# Fitting a nanobody to a death-on-curing toxin

A protein surface that mixes charged groups with nonpolar patches makes competing demands on a binder. Burying the nonpolar parts releases water, but any polar group covered along the way needs a new partner. That is the problem on this target, a death-on-curing family toxin from a type II toxin-antitoxin system of Pseudomonadota. All structures and binding outcomes here are predictions, with no experimental measurements behind them.

Target sequence: MHHKIETVEVEGNWYNTEKATDFVVSSFKELSIEEISNINKSYGGSHTLTDEIGTILANMSYRENFYDKIAVAIRDIAGRHLFNDGNKRTAQTVVEQLVNKNNMNLSPVQIRKVIDDVATGKLREIEDISRALKYEK

Starting nanobody: QVQLVESGGGLVQAGGSLRLSCTASGRLSSKYIMAWFRQAPGKEREFLATVLWGRVTFYYMDSVKGRFTISRDKGKNTVYLQMDSLKPEDTAVYYCTAGEPDGTSFAYWGQGTQVTVSS

This is the structural model for those sequences.
């Protein structure tokens, strides 16, 4: 079975390092900039933040495992107060949708607890946020 | 300091192809994330695609998936955007950008290169 690869290359990996190939496999199912923006608008946000949301997607793409990617989303949305309003609710819904799209098991209550800890500054580093998501209930 | 220069823009007929280049000067570490944005007249900037400089990890927005392909020549400090099956809706100024991992914005922007797709 072949997976369609959008583009993946790490030095010493599966394809030619001098150019991208059609054999990119995305094992992580993402949300679009529009989907994230629309989630925030539903919670009272009023800005289009295409550049900033693009940065979040890029920061997530740098991480390899699911929990690190989710930790980035929480840090960048809730911890950095990305939007003018609705940051915690936006982070909650974004993470819940990513959990569902990627067939992961992470309860809404645990997600909320971690988001609250990030928003108040109790958790700051990706490694700590990821650990809290993975191991703490 | 990183300076980015885009080139390769121009006029092309719908259905045609074009390859953009983005050459970095200065110190570009393997940690930097590079991205392509575009801005059509009267519209906000649109994030298109990203590549991690030290690895070839690519992300594409749905509007360009399957039509645009990023490649990299590490020896020339250059990222390419191959654009196929171009549509009039792809008409825009295309920007190459770069930022540090885990940053809040792309700090370095090129001057932009105009792509015009005629019907």
């Amino acid at each position: 079975m072949h997976h369609k690869i959008e583009t993946v290359e790490v030095e010493g990996n599966w394809y030619n390092t001098e150019k991208a190939t059609d054999f990119v496999v995305s094992s992580f199912k993402e949300l679009s900039i529009e989907e994230i923006s629309n989630i925030n608008k539903s919670y009272g946000g009023s800005h289009t933040l295409t550049d900033e949301i693009g940065t979040i997607l890029a920061n997530m793409s740098y991480r390899e495992n699911f929990y690190d990617k989710i930790a980035v989303a929480i840090r960048d949305i809730a911890g950095r107060h990305l939007f003018n309003d609705g940051n915690k609710r936006t982070a909650q819904t974004v993470v819940e949708q990513l959990v569902n799209k990627n067939n992961m098991n992470l309860s809404p209550v645990q997600i909320r607890k971690v988001i609250d800890d990030v928003a108040t500054g109790k958790l700051r580093e990706i490694e700590d946020i990821s650990r809290a998501l993975k191991y703490e209930k | 300091q990183v300076q980015l220069v885009e080139s390769g823009g121009g006029l092309v007929q719908a259905g045609g192809s074009l390859r953009l280049s983005c050459t970095a000067s200065g110190r570009l570490s393997s940690k930097y994330i590079m991205a392509w944005f575009r801005q059509a007249p009267g519209k906000e900037r649109e994030f298109l695609a990203t590549v991690l400089w030290g690895r070839v990890t690519f992300y594409y927005m749905d509007s360009v998936k399957g039509r645009f392909t990023i490649s990299r020549d590490k020896g020339k400090n250059t990222v390419y955007l191959q654009m196929d099956s171009l549509k009039p809706e792809d008409t825009a100024v295309y920007y190459c950008t770069a930022g540090e991992p885990d940053g809040t914005s792309f700090a370095y922007w090129g001057q932009g290169t105009q792509v015009t797709v005629s019907s």

Numbering runs sequentially along each chain, without an antibody scheme. Each mutant is built on and compared with the reference, the best design so far.

## CDR2 and the target's helical face

With the binder's arginine 55 changed to methionine, predicted affinity falls. Arg55 forms a salt bridge with the target's Glu64, which uncharged methionine cannot replace. The mutant has no reliable pose, so the cause remains an inference.

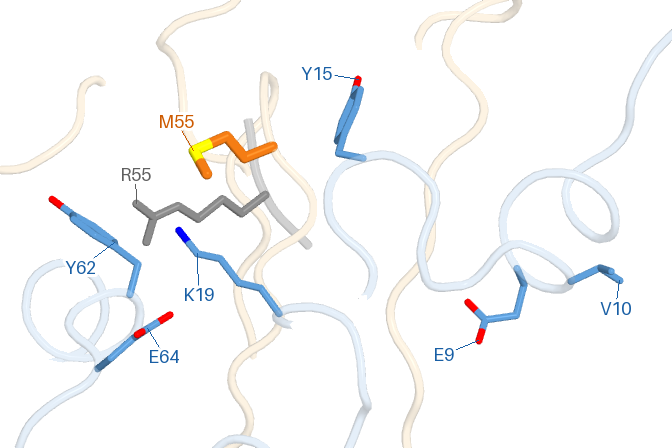
Arginine 55 to methionine near the target's Tyr62 and Glu64, with the old side chain gray, the new one orange and target residues blue. In every panel, a dashed line is a polar contact in that particular model; the description keeps to bonds found in a majority of the models.

The mutant combining threonine 50 to tyrosine and phenylalanine 58 to tyrosine is predicted to bind about as strongly as the reference. Thr50 only grazes the target, whereas Tyr50 rests against the target's Leu57 and Ala58 and hydrogen bonds to Ser61 and the Leu57 backbone. But the pose shifts: position 58 leaves the target's Thr7, and binder Phe106 leaves its Thr55. Gains and losses may cancel, and neither mutation is kept.

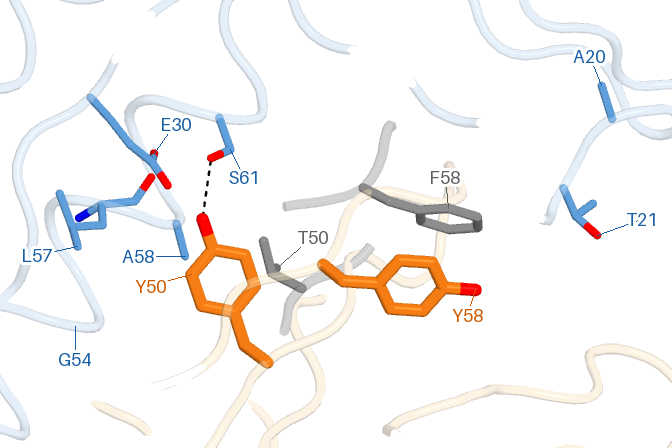
Threonine 50 to tyrosine and phenylalanine 58 to tyrosine, with the target's Glu30, Leu57, Ala58 and Ser61.

## The CDR3 loop

Changing glycine 99 to methionine and glycine 103 to serine gives a binder that far outperforms the reference in the predictions. Gly99 has no stable contact, while Met99 lies against the target's Thr55 in an adjusted pose. Ser103 keeps glycine's backbone hydrogen bonds to the target's Asn59 and Arg80. Added nonpolar contact and a less floppy loop could both help, though the two mutations cannot be credited separately. This becomes the reference.

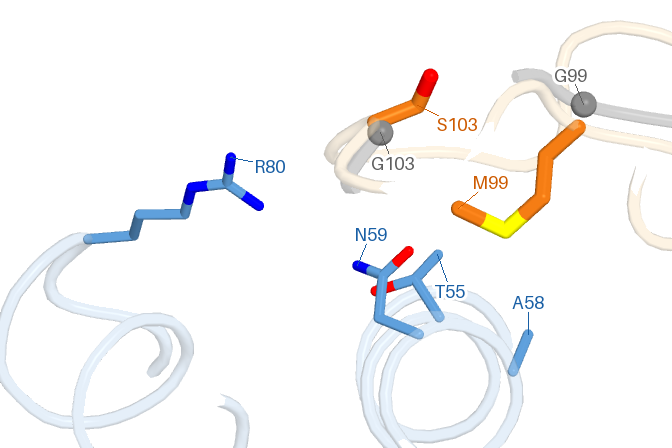
Glycine 99 to methionine and glycine 103 to serine, with the target's Thr55, Ala58, Asn59 and Arg80.

Modeling suggests that isoleucine 33 to glutamine, in CDR1, together with aspartate 102 to tyrosine greatly loosens binding. In the reference, binder Ile33 touches the target's Ala58, and Asp102 forms salt bridges with its Arg63 and Arg75. The mutant makes a nonpolar contact polar and removes the charge facing those arginines. Either could be costly, and no convincing pose emerges.

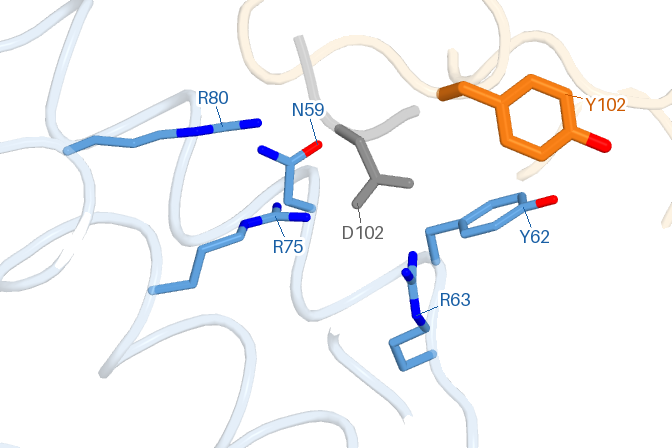
Aspartate 102 to tyrosine, overlaid on the reference pose, with the target's Arg63, Arg75 and Arg80.

The predicted consequence of proline 101 to tyrosine plus serine 103 to valine is much weaker binding. Tyr101 still meets the target's Tyr62, but Val103 merely brushes its Arg80, without the backbone hydrogen bonds of Ser103. The pose moves, and binder Arg45 loses its salt bridge to the target's Asp51. Removing proline or adding a branched side chain may distort the loop.

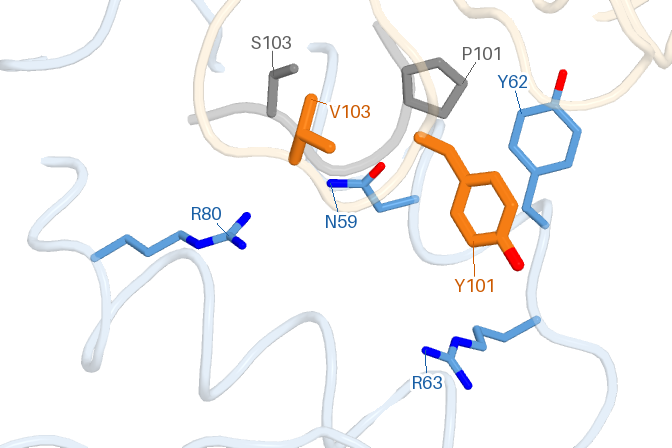
Proline 101 to tyrosine and serine 103 to valine, with the target's Asn59, Tyr62 and Arg80.

## Side chains along the helix and neighboring loop

With tyrosine 59 changed to phenylalanine in CDR2, predicted affinity rises. Tyr59 has no consistent contact in the current reference, whereas Phe59 settles against the target's Ser26, Glu30 and Ser61 as the pose shifts. Without a hydroxyl to satisfy, the ring is probably easier to bury. Although binder Ser103 gives up its hydrogen bond to the target's Arg80, this is the new reference.

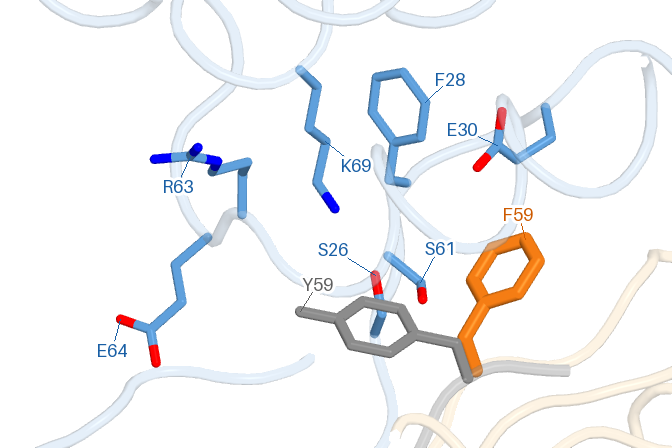
Tyrosine 59 to phenylalanine, with the target's Ser26, Phe28, Glu30 and Ser61.

The methionine 99 to tyrosine mutant is expected to bind far less strongly than the reference. Met99 covers the target's Thr55 and Ala58. Tyr99 keeps Ala58 and adds hydrogen bonds to Asn59 and the nearby target backbone, but the binder shifts, pulling its Ile33 and Thr50 off Ala58. The rigid ring seems to win its own contacts at its neighbors' expense, so methionine stays.

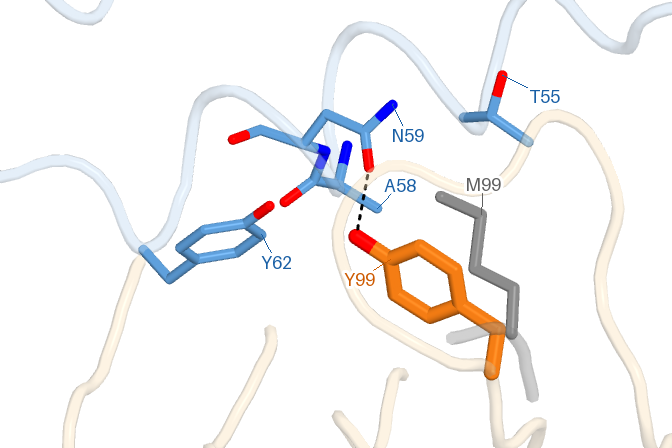
Methionine 99 to tyrosine, with the target's Thr55, Ala58 and Asn59.

Changing valine 56 to alanine and threonine 104 to lysine gives a binder predicted to perform like the reference. Ala56 loses valine's contact with the target's Asp22 and its backbone hydrogen bond with Val24. Lys104 lies against the target's Arg80 as threonine does, and binder Ser103 regains its hydrogen bond there. These changes may offset each other, and neither mutation is retained.

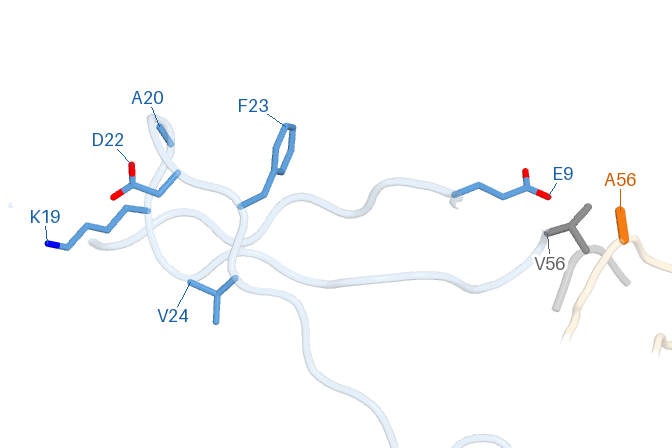
Valine 56 to alanine, with the target's Asp22, Phe23 and Val24.

The modeled complex suggests that arginine 55 to valine loosens binding. Arg55 now reaches both the target's Glu64 and the backbone of its Tyr62, while short, nonpolar valine holds no lasting contact. Together with the methionine mutant, this points to a need for arginine's charged, hydrogen-bonding tip.

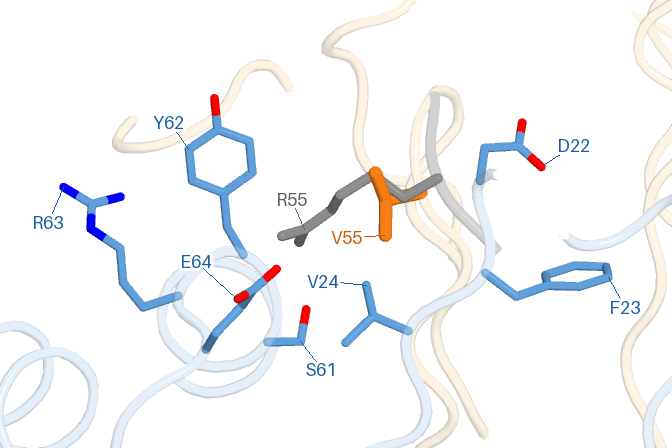
Arginine 55 to valine, with the target's Tyr62, Arg63 and Glu64.

Serine 105 to threonine plus phenylalanine 106 to proline results in weaker predicted binding. Position 105 only skims the target either way. Phe106 spans the target's Gly54, Thr55 and Ala58, but proline reaches just Thr55, and the shifted pose breaks the salt bridge from binder Arg45 to target Asp51. Losing the broad ring is a plausible cause, though it is not tested alone.

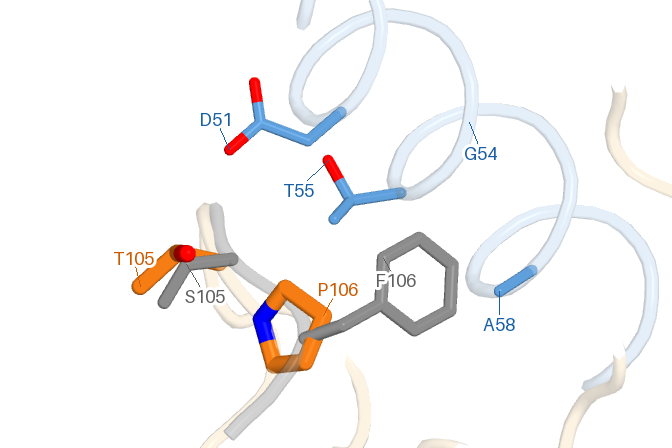
Serine 105 to threonine and phenylalanine 106 to proline, with the target's Asp51, Gly54, Thr55 and Ala58.

With the binder's threonine 50 changed to valine, predicted affinity holds steady. The similarly shaped valine keeps the contact with the target's Ala58 but cannot hydrogen bond to its Ser61. The pose shifts and binder Met61 meets the target's Leu57. That hydrogen bond appears dispensable, but with nothing gained overall, threonine stays.

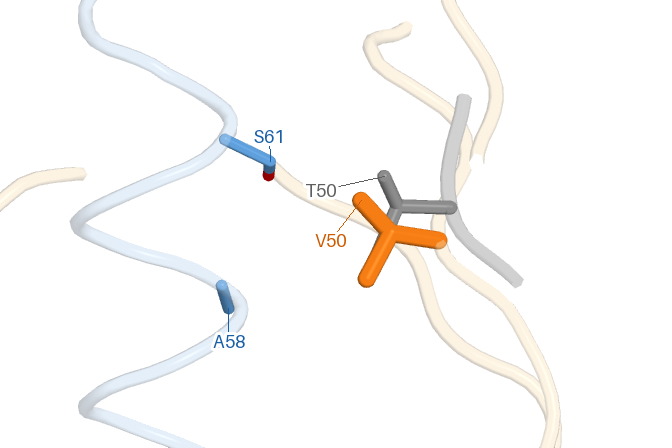
Threonine 50 to valine, with the target's Ala58 and Ser61.

## Around the target's Tyr62

The mutant carrying proline 101 to lysine and aspartate 102 to threonine is predicted to bind far less strongly than the reference. Pro101 normally rests on the target's Tyr62, with Asp102 engaging its Arg63 and Arg75. Removing a negative charge and adding a positive one beside those arginines is probably unfavorable, but there is no trustworthy pose to inspect.

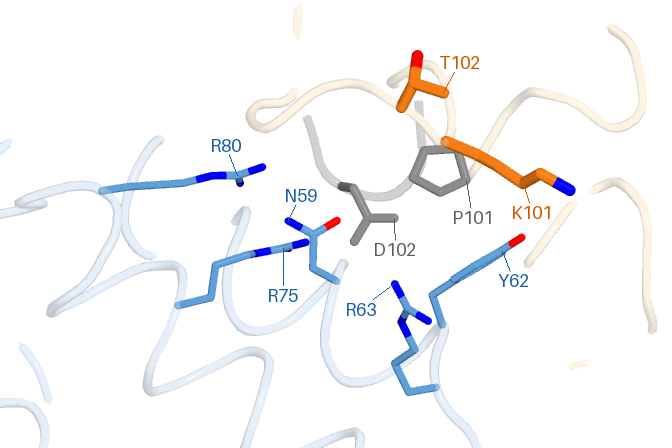
Proline 101 to lysine and aspartate 102 to threonine, overlaid on the reference pose, with the target's Tyr62, Arg63 and Arg75.

Changing leucine 52 to isoleucine and threonine 57 to serine gives a binder predicted to outperform the reference. Locally little changes: position 52 still touches the target's Tyr62, and position 57 still grazes its Val24. Elsewhere, binder Phe37, Glu44 and Phe58 gain contacts with the target's Gly54, Thr50 and Val25 respectively, while binder Thr50 leaves Ala58. The mutated residues' own contacts do not explain the gain. Both mutations enter the reference.

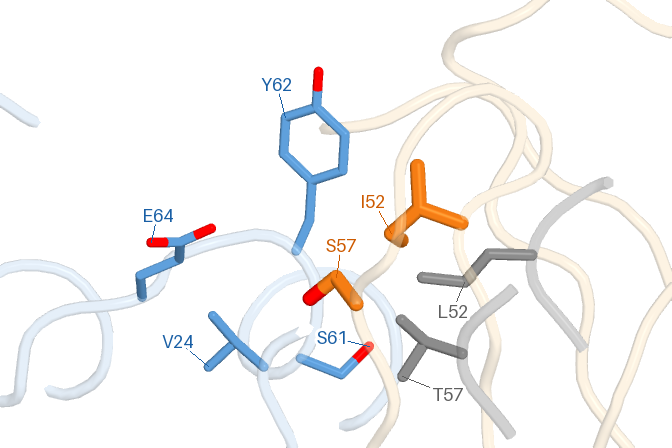
Leucine 52 to isoleucine and threonine 57 to serine, with the target's Val24, Tyr62 and Glu64.

Modeling suggests that the binder's threonine 50 to leucine plus proline 101 to glutamine loosens binding. Leu50 trades a hydrogen bond to the target's Ser61 for nonpolar contact with Ala58 and Ser61, while Gln101 stays on its Tyr62. The pose shifts, taking binder Phe47 off the target's Ala58. Since position 50 has tolerated other replacements, losing proline's rigidity is a reasonable but unproven suspect.

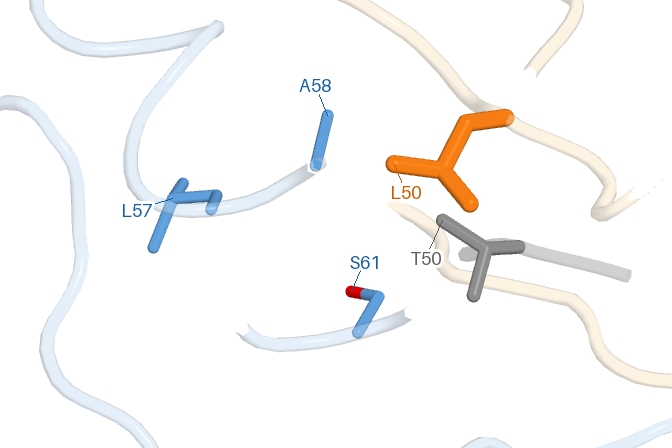
Threonine 50 to leucine, with the target's Leu57, Ala58 and Ser61.

## Where CDR2 meets the target's backbone

Lysine 31 to threonine plus valine 56 to alanine leaves predicted binding essentially preserved. Position 31, in CDR1, hardly reaches the target's Tyr62 with either side chain. This time Ala56 keeps valine's contact with the target's Phe23 and its backbone hydrogen bond with Val24. Valine's extra bulk seems unnecessary, and the reference is unchanged.

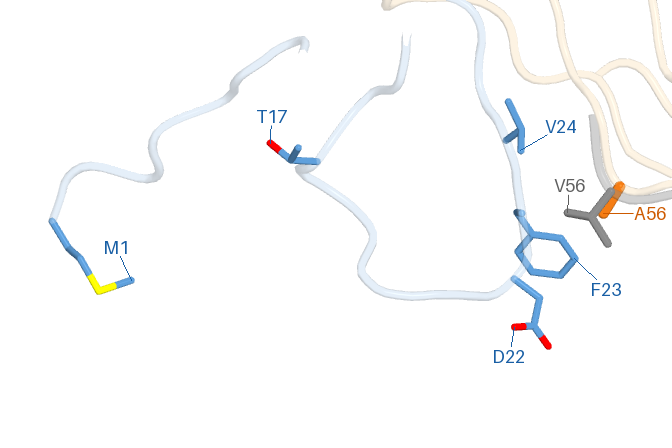
Valine 56 to alanine, with the target's Asp22, Phe23 and Val24.

With phenylalanine 58 changed to glutamine, predicted affinity stays about level. Phe58 lies against the target's Phe23 and Val25 and pairs its backbone with Val24 and Ser26. Gln58 makes no persistent contact, and binder Val56 also loses its hold. The contacts do not explain why this costs so little, and the mutation is not adopted.

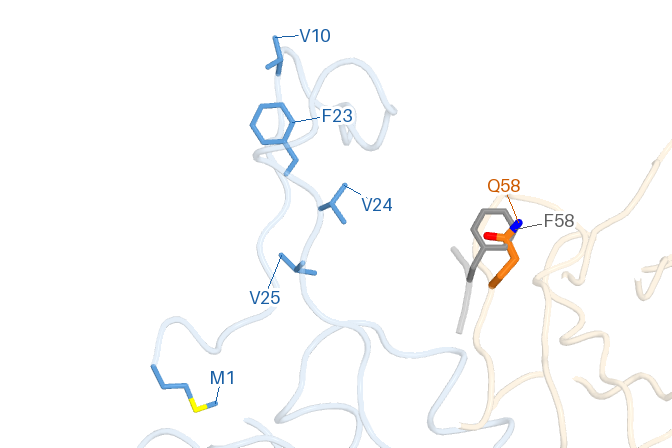
Phenylalanine 58 to glutamine, with the target's Phe23, Val24 and Val25.

## What this surface asks of a binder

The best design carries isoleucine 52, serine 57, phenylalanine 59, methionine 99 and serine 103. It is predicted to bind far better than the starting nanobody, with a confidently modeled interface.

Final sequence: QVQLVESGGGLVQAGGSLRLSCTASGRLSSKYIMAWFRQAPGKEREFLATVIWGRVSFFYMDSVKGRFTISRDKGKNTVYLQMDSLKPEDTAVYYCTAMEPDSTSFAYWGQGTQVTVSS

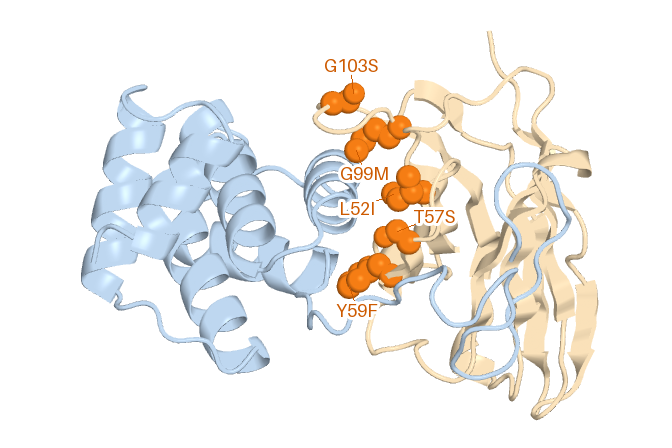
The whole final complex, with the target pale blue, the binder pale orange and side chains that differ from the start as orange spheres.

The predictions favor nonpolar cover for the target's helical patch at Gly54, Thr55 and Ala58, supplied by binder Ile33, Phe37, Phe47, Met99 and Phe106. Binder Ile52 and Pro101 meet the target's Tyr62, and a plain phenyl ring at binder position 59 fits beside its Glu30 and Ser61.

Around this core they favor complementary charges: binder Arg55 for the target's Glu64, Asp102 for its Arg63 and Arg75, and Arg45 for its Asp51. Of these, only Arg55 is tested alone. Binder positions 31, 50, 56, 58 and 104 appear more forgiving.

The predictions argue most directly against an uncharged, nonpolar residue at 55 and against tyrosine at 59 or 99. Paired mutations also counsel against replacing Pro101, Asp102 or Phe106, or putting valine at 103. On this surface, they favor side chains that fill a gap while leaving their neighbors' contacts largely intact.